Editing an antibody Fv against ARHGAP6

The target was human Rho GTPase-activating protein 6 (ARHGAP6): LSLNPIYRQVPRLVDSCCQHLEKHGLQTVGIFRVGSSKKRVRQLREEFDRGIDVSLEEEHSVHDVAALLKEFLRDMPDPLLTRELYTAFINTLLLEPEEQLGTLQLLIYLLPPCNCDTLHRLLQFLSIVARHADDNISKDGQEVTGNKMTSLNLATIFGPNLLHKQKSSDKEFSVQSSARAEESTAIIAVVQKMIENYEALF

The starting Fv, numbered sequentially along each chain, was: VH: EVQLVQSGAEVKKPGESLKISCKGSGYSFTNYWIGWVRQMPGKGLEWMGIIYPGDSYTRYSPSFQGQVTISADKSISTAYLQWSSLKASDTAMYYCARTPYDEYSTYWFDYWGQGTLVTVSS VL: QSVLTQPPSVSGAPGQRVTISCTGSSSNIGAGYDVHWYQQLPGTAPKLLIYGNSNRPSGVPDRFSGSKSGTSASLAITGLQSEDEADYYCQSYDSSLSAYVFGGGTKLTVL

Predicted starting complex, target first:
Amino acid sequence: LSLNPIYRQVPRLVDSCCQHLEKHGLQTVGIFRVGSSKKRVRQLREEFDRGIDVSLEEEHSVHDVAALLKEFLRDMPDPLLTRELYTAFINTLLLEPEEQLGTLQLLIYLLPPCNCDTLHRLLQFLSIVARHADDNISKDGQEVTGNKMTSLNLATIFGPNLLHKQKSSDKEFSVQSSARAEESTAIIAVVQKMIENYEALF
Amino acid sequence: EVQLVQSGAEVKKPGESLKISCKGSGYSFTNYWIGWVRQMPGKGLEWMGIIYPGDSYTRYSPSFQGQVTISADKSISTAYLQWSSLKASDTAMYYCARTPYDEYSTYWFDYWGQGTLVTVSS
Amino acid sequence: QSVLTQPPSVSGAPGQRVTISCTGSSSNIGAGYDVHWYQQLPGTAPKLLIYGNSNRPSGVPDRFSGSKSGTSASLAITGLQSEDEADYYCQSYDSSLSAYVFGGGTKLTVL
């Protein structure tokens, strides 16, 4: 294997959504948890699927773009972190804390190269969203409302879509099966750790 | 069977605190939103706010921000609506309701509690 | 005040068709957000009737139907029955308020 053959294989949809949300959505309260138009999201998805040169513009709702990103990750035939590595990812939580990040780093290296590049892009984006969660004061002394999306909140939303045993389907995710509920705490904890430690993992 | 069972009716005086509850059963409590809806006597439905018990993320309607506290204790599958100081205008029926998970966050309330009547008078 | 406008009342005779309108704006229904409908029988909690503009949950008869066009939505009830006498509410999301909003409600009387 060459040293850098495919580090930039990020689906255009993922990179475009992340760019748009980094530009327009970082101060949007409840990003990823506010209603969107299923019709508009489906239309955007179809455009990306056809390979059309889609340009996400300011008039595209950040909530539609957020939903599009979530939908894409949910609908992957194999989750981004892969079913093959599910148990290995979950079991990192059983290791001593000082071993956990190093083990996560190795597991990420074992992903298919496009999955690794996509995860890199996604975690970079999610870490940026989490850094804008809290309210702050601008240089002008004005209050700036944070987006209220902590690393825990983001892991809760994205975790089950990135790492699960079950097939990704609308039916299974819409019903919230018992098997998914049993998995969720550990999955969320792993993804939260990845978001919080993004720079150390890559 | 999905059920949302709310605490019983309350009669209170202005200035008193109150916490009412909504216990969910028959489903994975932490994987569904719980919303609170007010219905004043003879009036329509008003969305007050919503909580995701899995991570305690809460949103409030602007009309209710700062007026109430929404919380949950996932260990007992229970959501709460709380006032620190009741007003006579808080006299109403209060419903909790569940929202299915949806990547589009198009919240519709598929199951409702029976309601808790709160009466605030001197 | 209600962001979504419904007629305060409608009436119909048994077997007839009635419609209940839900008028919004460009910040809610007109922005493409879904409309949901609830039935509230006298003295009871609301019950989901229609979700996602036109979908019926299990147990809701097909004589209830929903539609959406432009900034408005409509609930149609055909084959009207005495047990349909209730209050009906629409619901959507409003982006300018950052809030989920209900219509003011419509009282259906069966004559």

All structures and binding effects here were computed, and only experiments could confirm them.

With heavy Asp102→Glu + heavy Thr106→Ser swapped in, the Fv was predicted to bind more weakly. Both sat in CDR-H3, where the longer Glu102 just reached target Gln176, while Ser106 lost threonine's faint contact with target Ser36. The pose shifted, and heavy Tyr104 traded a hydrogen bond to target Ser36 for one to Arg74. The starting design remained the current lead.

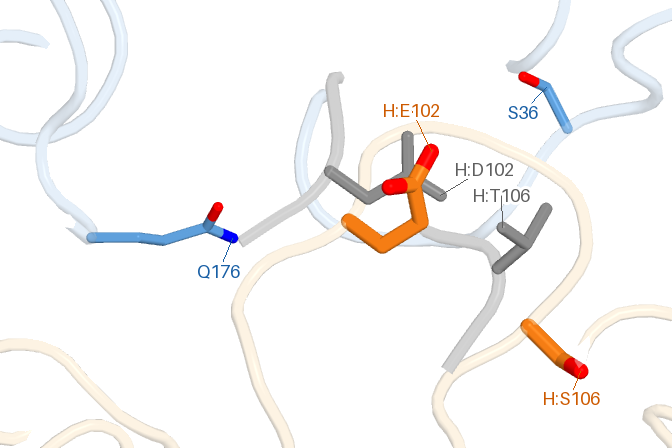
Heavy Asp102→Glu + heavy Thr106→Ser with target Ser36 and Gln176; old side chains are gray, new ones orange and target residues blue. Each close-up shows one of several predicted models, with close polar atoms joined by dashes; the text goes by what most predictions agree on, which may be fewer bonds.

The heavy Ile50→Trp + heavy Thr106→Ser mutant lost a little predicted affinity and was dropped. Neither residue at heavy 50, in CDR-H2, engaged the target, and Ser106 grazed target Gly35 instead of Ser36. Heavy Tyr104 stopped resting against target Glu71, a possible source of the loss.

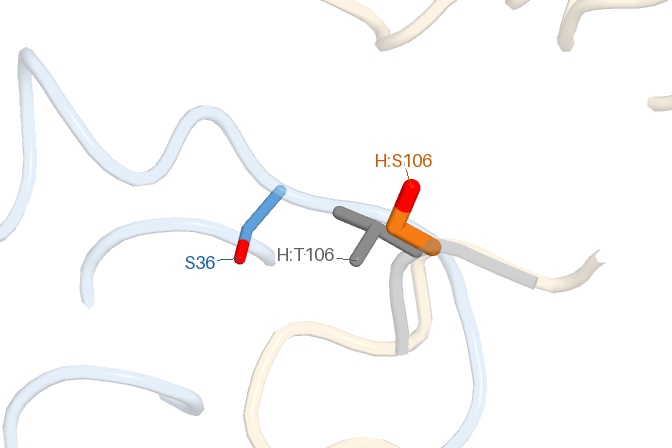
Heavy Thr106→Ser with target Ser36.

The predicted outcome of heavy Ser56→Asp + heavy Pro100→Ser + heavy Thr106→Ser + light Ser95→Asp was improved binding, and this became the current lead. Among the new residues only light Asp95, in CDR-L3, reached the target, brushing Arg40. As the pose shifted, heavy Asp102 gained a salt bridge to target Lys38 and heavy Arg59 met target Val34. Removing proline may have relaxed CDR-H3, and added acids may have suited this basic surface, but no edit could be credited alone.

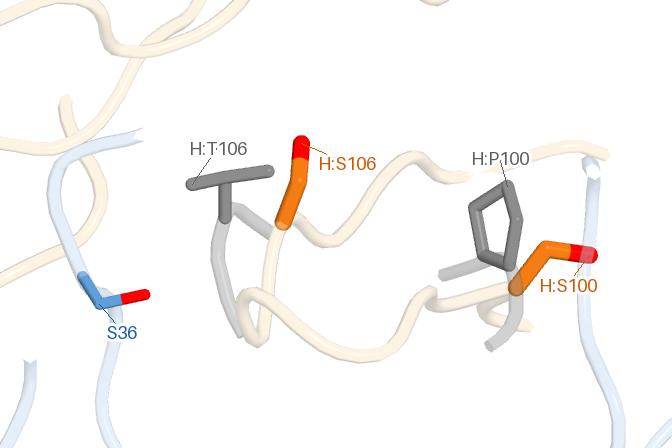
Heavy Pro100→Ser + heavy Thr106→Ser with target Ser36.

For heavy Asn31→Asp + heavy Asp56→Ser + heavy Ser105→Glu, the computed change in binding was negligible, so the current lead stayed. Heavy 31, in CDR-H1, still lay against target Ala181, and heavy 56 made no contact. Where serine had met only target Val34, Glu105 also reached Phe32 and Arg33 and formed a salt bridge with Lys70. Hydrogen bonds lost by heavy Tyr104 and Tyr107 may have offset this.

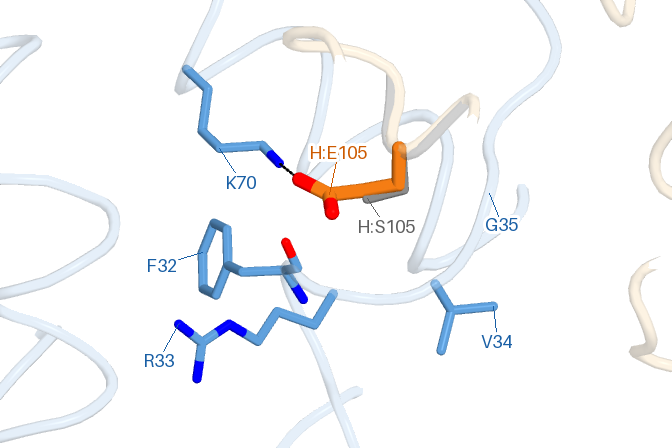
Heavy Ser105→Glu with target Phe32, Arg33, Val34 and Lys70.

Carrying heavy Asn31→Thr + heavy Ser105→Glu + light Ser98→Tyr, the binder roughly matched the current lead in predicted binding and was set aside. Thr31 added contact with target Glu182, and Glu105 again paired with target Lys70. Unlike serine, Tyr98 in CDR-L3 reached target Val34 and the Val29 backbone. Heavy Tyr104 and Tyr107 again lost hydrogen bonds.

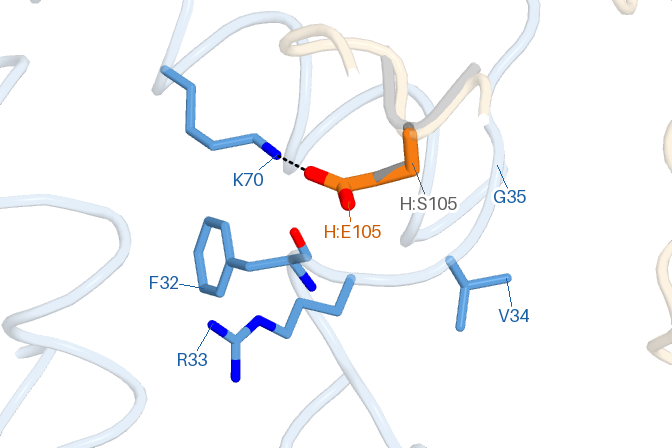
Heavy Ser105→Glu beside target Phe32 through Gly35 and Lys70.

Swapping in heavy Glu103→Leu gave a stronger predicted binder, which became the current lead. This CDR-H3 position kept its backbone hydrogen bond to target Lys70 but exchanged a salt bridge with Arg74 for broader packing against Lys70, Glu71 and Arg74. Long charged side chains have hydrocarbon stems, and leucine plausibly covered them without the cost of stripping water from a carboxylate.

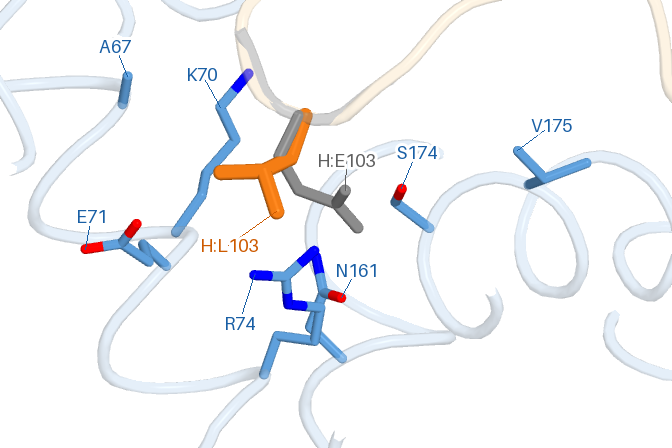
Heavy Glu103→Leu with target Lys70, Glu71 and Arg74.

The heavy Asp56→Ser + heavy Leu103→Glu + light Gly52→Asp mutant lost a great deal of predicted affinity and was discarded. Glu103 regained the salt bridge to target Arg74 and kept leucine's neighbours, while heavy 56 and light 52, in CDR-L2, made no steady contact. The contacts thus did not explain the drop. It fitted a nonpolar preference at heavy 103, although the other edits could have contributed.

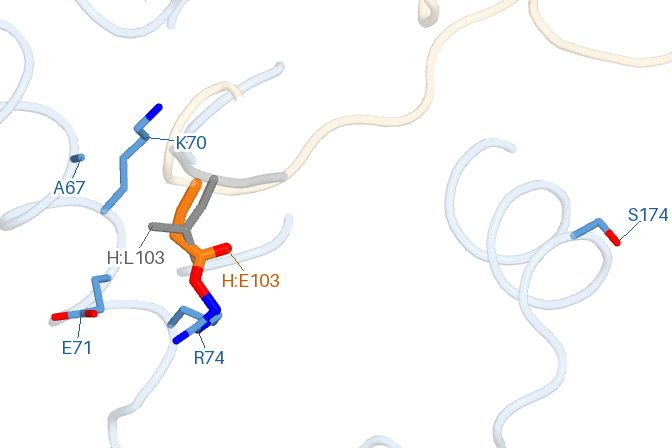
Heavy Leu103→Glu with target Lys70, Glu71 and Arg74.

The modelled result of light Asp34→Glu was a loss of binding, so aspartate stayed. This CDR-L1 residue had formed a salt bridge with target Lys38. Glutamate, one methylene longer, lost that pairing and sat near the like-charged target Glu172. Reach apparently mattered as well as charge.

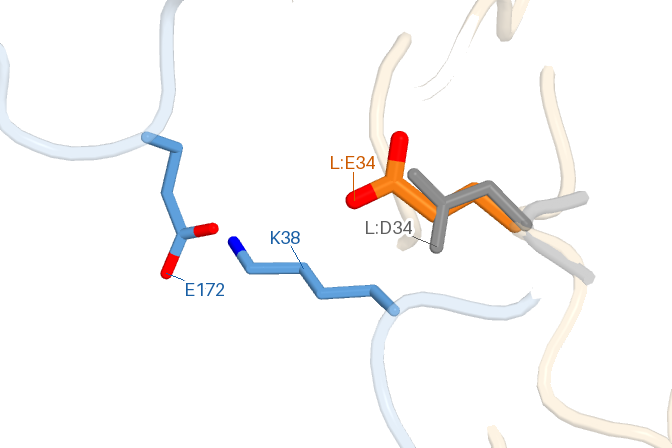
Light Asp34→Glu with target Lys38 and Glu172.

For heavy Leu103→Ile + heavy Ser106→His, predicted binding hardly changed, and the current lead stood. Where serine had made no steady contact, His106 hydrogen-bonded to the target Ser36 backbone and leaned on Lys38. Ile103 kept target Lys70 and Arg74 but lost Glu71, so gains and losses may have cancelled.

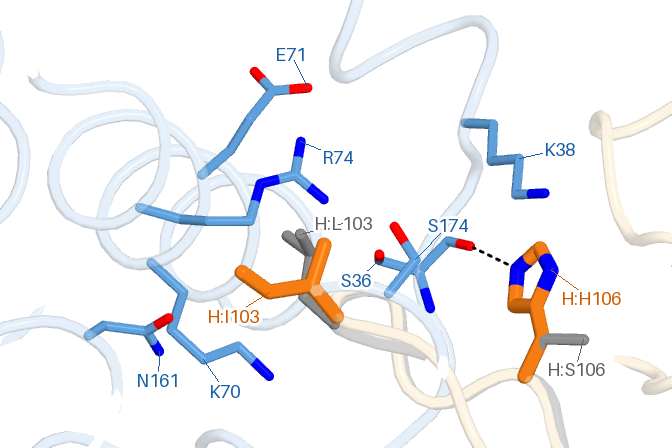
Heavy Leu103→Ile + heavy Ser106→His with target Ser36, Lys38, Lys70 and Arg74.

With heavy Leu103→Ile + heavy Ser105→Glu + heavy Ser106→His, the binder slightly outperformed the current lead in predicted binding and replaced it. Only Glu105 separated it from the previous mutant, which pointed to its salt bridge with target Lys70 and added contact with Phe32. Earlier mutants with Glu105 had gained nothing, so any benefit seemed to depend on context, perhaps on removing the nearby acid at heavy 103.

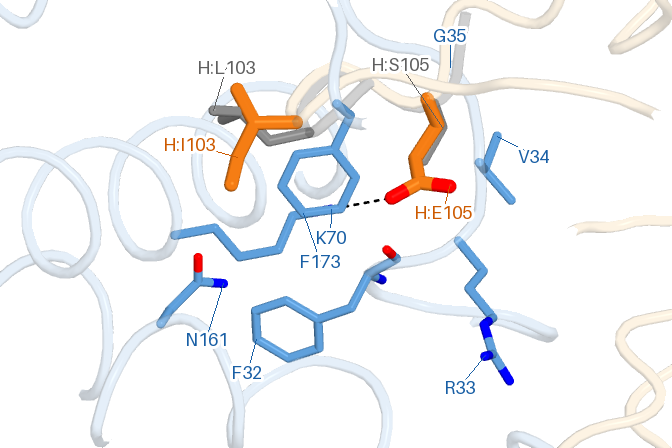
Heavy Leu103→Ile + heavy Ser105→Glu with target Phe32, Arg33, Val34 and Lys70.

Introducing heavy Asn31→Ser + heavy Asp56→Ser + light Ser98→Tyr left predicted binding much like that of the current lead, which was retained. Ser31 settled against target Ala181 and Glu182, where asparagine had only skimmed the surface, and Tyr98 met target Val34. However, light Tyr33 lost its hydrogen bond to the target Gly35 backbone.

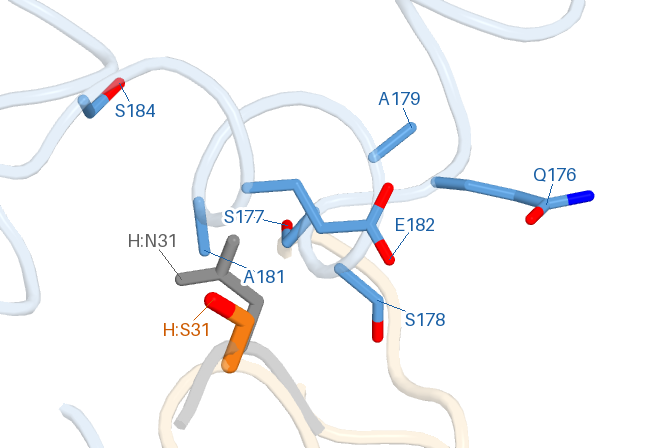
Heavy Asn31→Ser with target Gln176, Ala181 and Glu182.

The heavy Ile103→Gln + heavy His106→Ser + light Ser98→Tyr mutant slipped slightly in predicted affinity and was not kept. Gln103 added hydrogen bonds to target Glu71, Arg74 and Ser177, and Tyr98 reached target Val34. Yet Ser106 gave up histidine's hold on target Ser36 and Lys38, and heavy Tyr104 and light Tyr33 lost contacts. The new polar bonds apparently did not compensate.

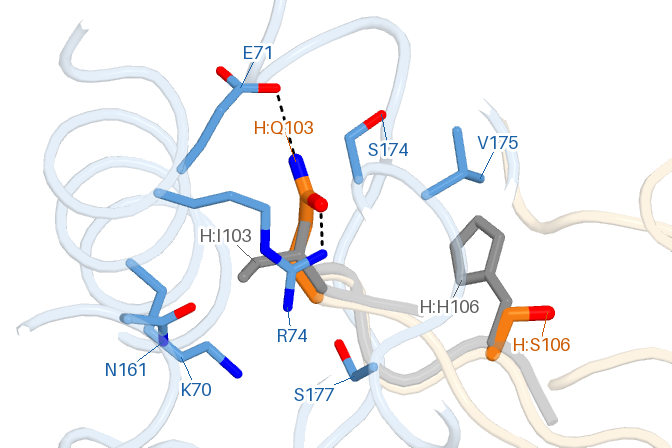
Heavy Ile103→Gln + heavy His106→Ser with target Lys70, Glu71, Arg74 and Ser177.

The computed outcome of heavy Asn31→Asp + heavy Asp56→Ser + light Ser98→Tyr was essentially unchanged binding, leaving the current lead in place. Like asparagine, Asp31 only grazed target Ala181 and Ser184. Tyr98 gained contact with target Val34 while heavy Arg59 lost it.

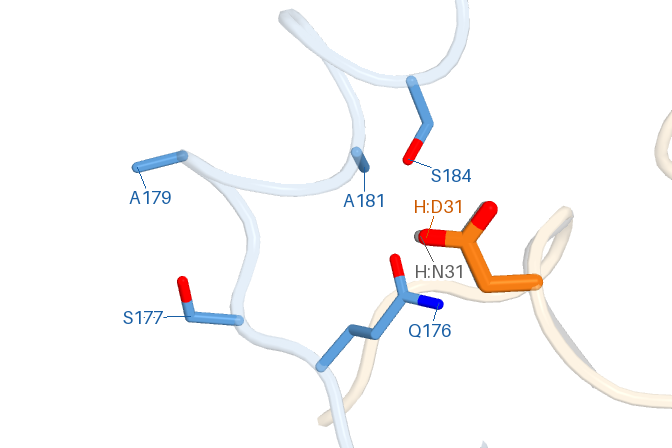
Heavy Asn31→Asp with target Ala181 and Ser184.

For heavy Ile103→Met + light Ser98→Tyr, the predicted change was a slight decrease in binding, and neither edit was adopted. Met103 added contact with target Glu71, but heavy Tyr104 lost its own packing there. Tyr98 met target Val34 as it had in neutral mutants, making the flexible methionine the likelier cause.

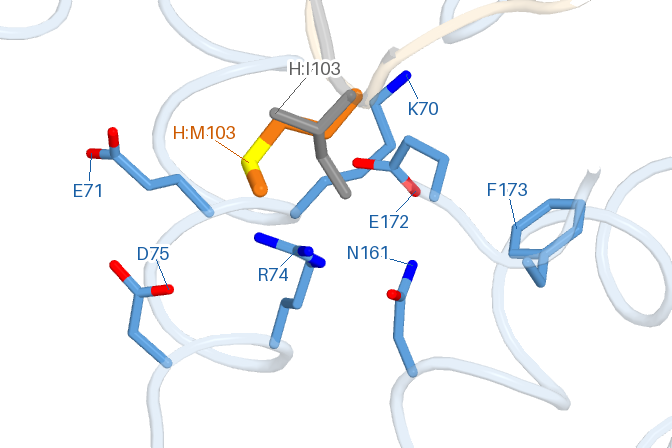
Heavy Ile103→Met with target Lys70, Glu71 and Arg74.

Bearing heavy Asp56→Ser + light Ser98→Tyr, the binder about equalled the current lead in predicted binding and did not replace it. Heavy 56 remained out of contact. Tyr98 again lay against target Val34 while light Tyr33 lost its bond to target Gly35, possibly an even trade.

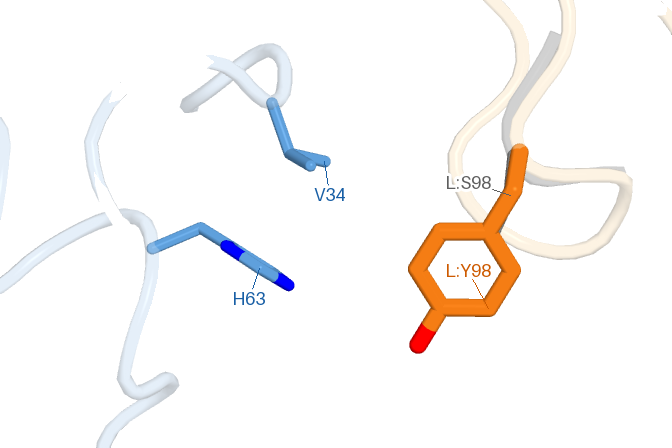
Light Ser98→Tyr with target Val34 and His63.

The best design carried heavy Ser56→Asp + heavy Pro100→Ser + heavy Glu103→Ile + heavy Ser105→Glu + heavy Thr106→His + light Ser95→Asp. Its interface was confidently modelled, and it was predicted to bind far better than the start: VH: EVQLVQSGAEVKKPGESLKISCKGSGYSFTNYWIGWVRQMPGKGLEWMGIIYPGDDYTRYSPSFQGQVTISADKSISTAYLQWSSLKASDTAMYYCARTSYDIYEHYWFDYWGQGTLVTVSS VL: QSVLTQPPSVSGAPGQRVTISCTGSSSNIGAGYDVHWYQQLPGTAPKLLIYGNSNRPSGVPDRFSGSKSGTSASLAITGLQSEDEADYYCQSYDDSLSAYVFGGGTKLTVL

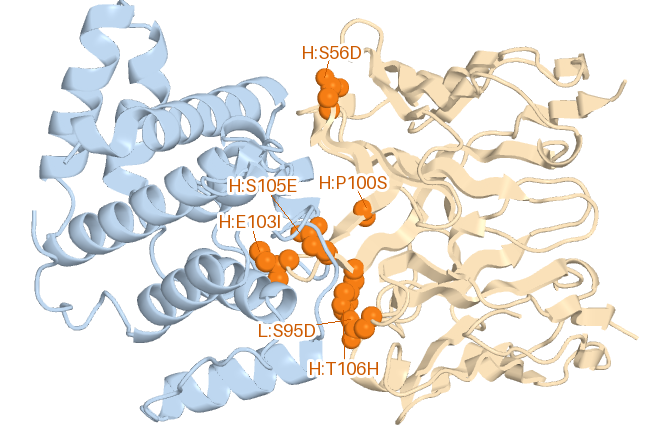
The final complex, with the target pale blue, the binder pale orange and side chains that differ from the start as orange spheres.

Against this target, the predictions favored a branched nonpolar residue, leucine or isoleucine, at heavy 103 beside target Lys70 and Arg74. In that setting they modestly favored glutamate at heavy 105, accompanied by histidine at heavy 106. Short acids met the target's other basic residues: light Asp34 with Lys38, light Asp95 with Arg40 and heavy Asp55 with Arg33, though only the first was tested alone. The unedited aromatics heavy Tyr104 and light Tyr33 held the target backbone at Ser36 and Gly35.

Heavy 31, heavy 56 and light 98 appeared tolerant but offered little. The predictions argued against glutamate at heavy 103, more tentatively against glutamine or methionine there, and against lengthening light Asp34 or adding contacts at the expense of those two tyrosines.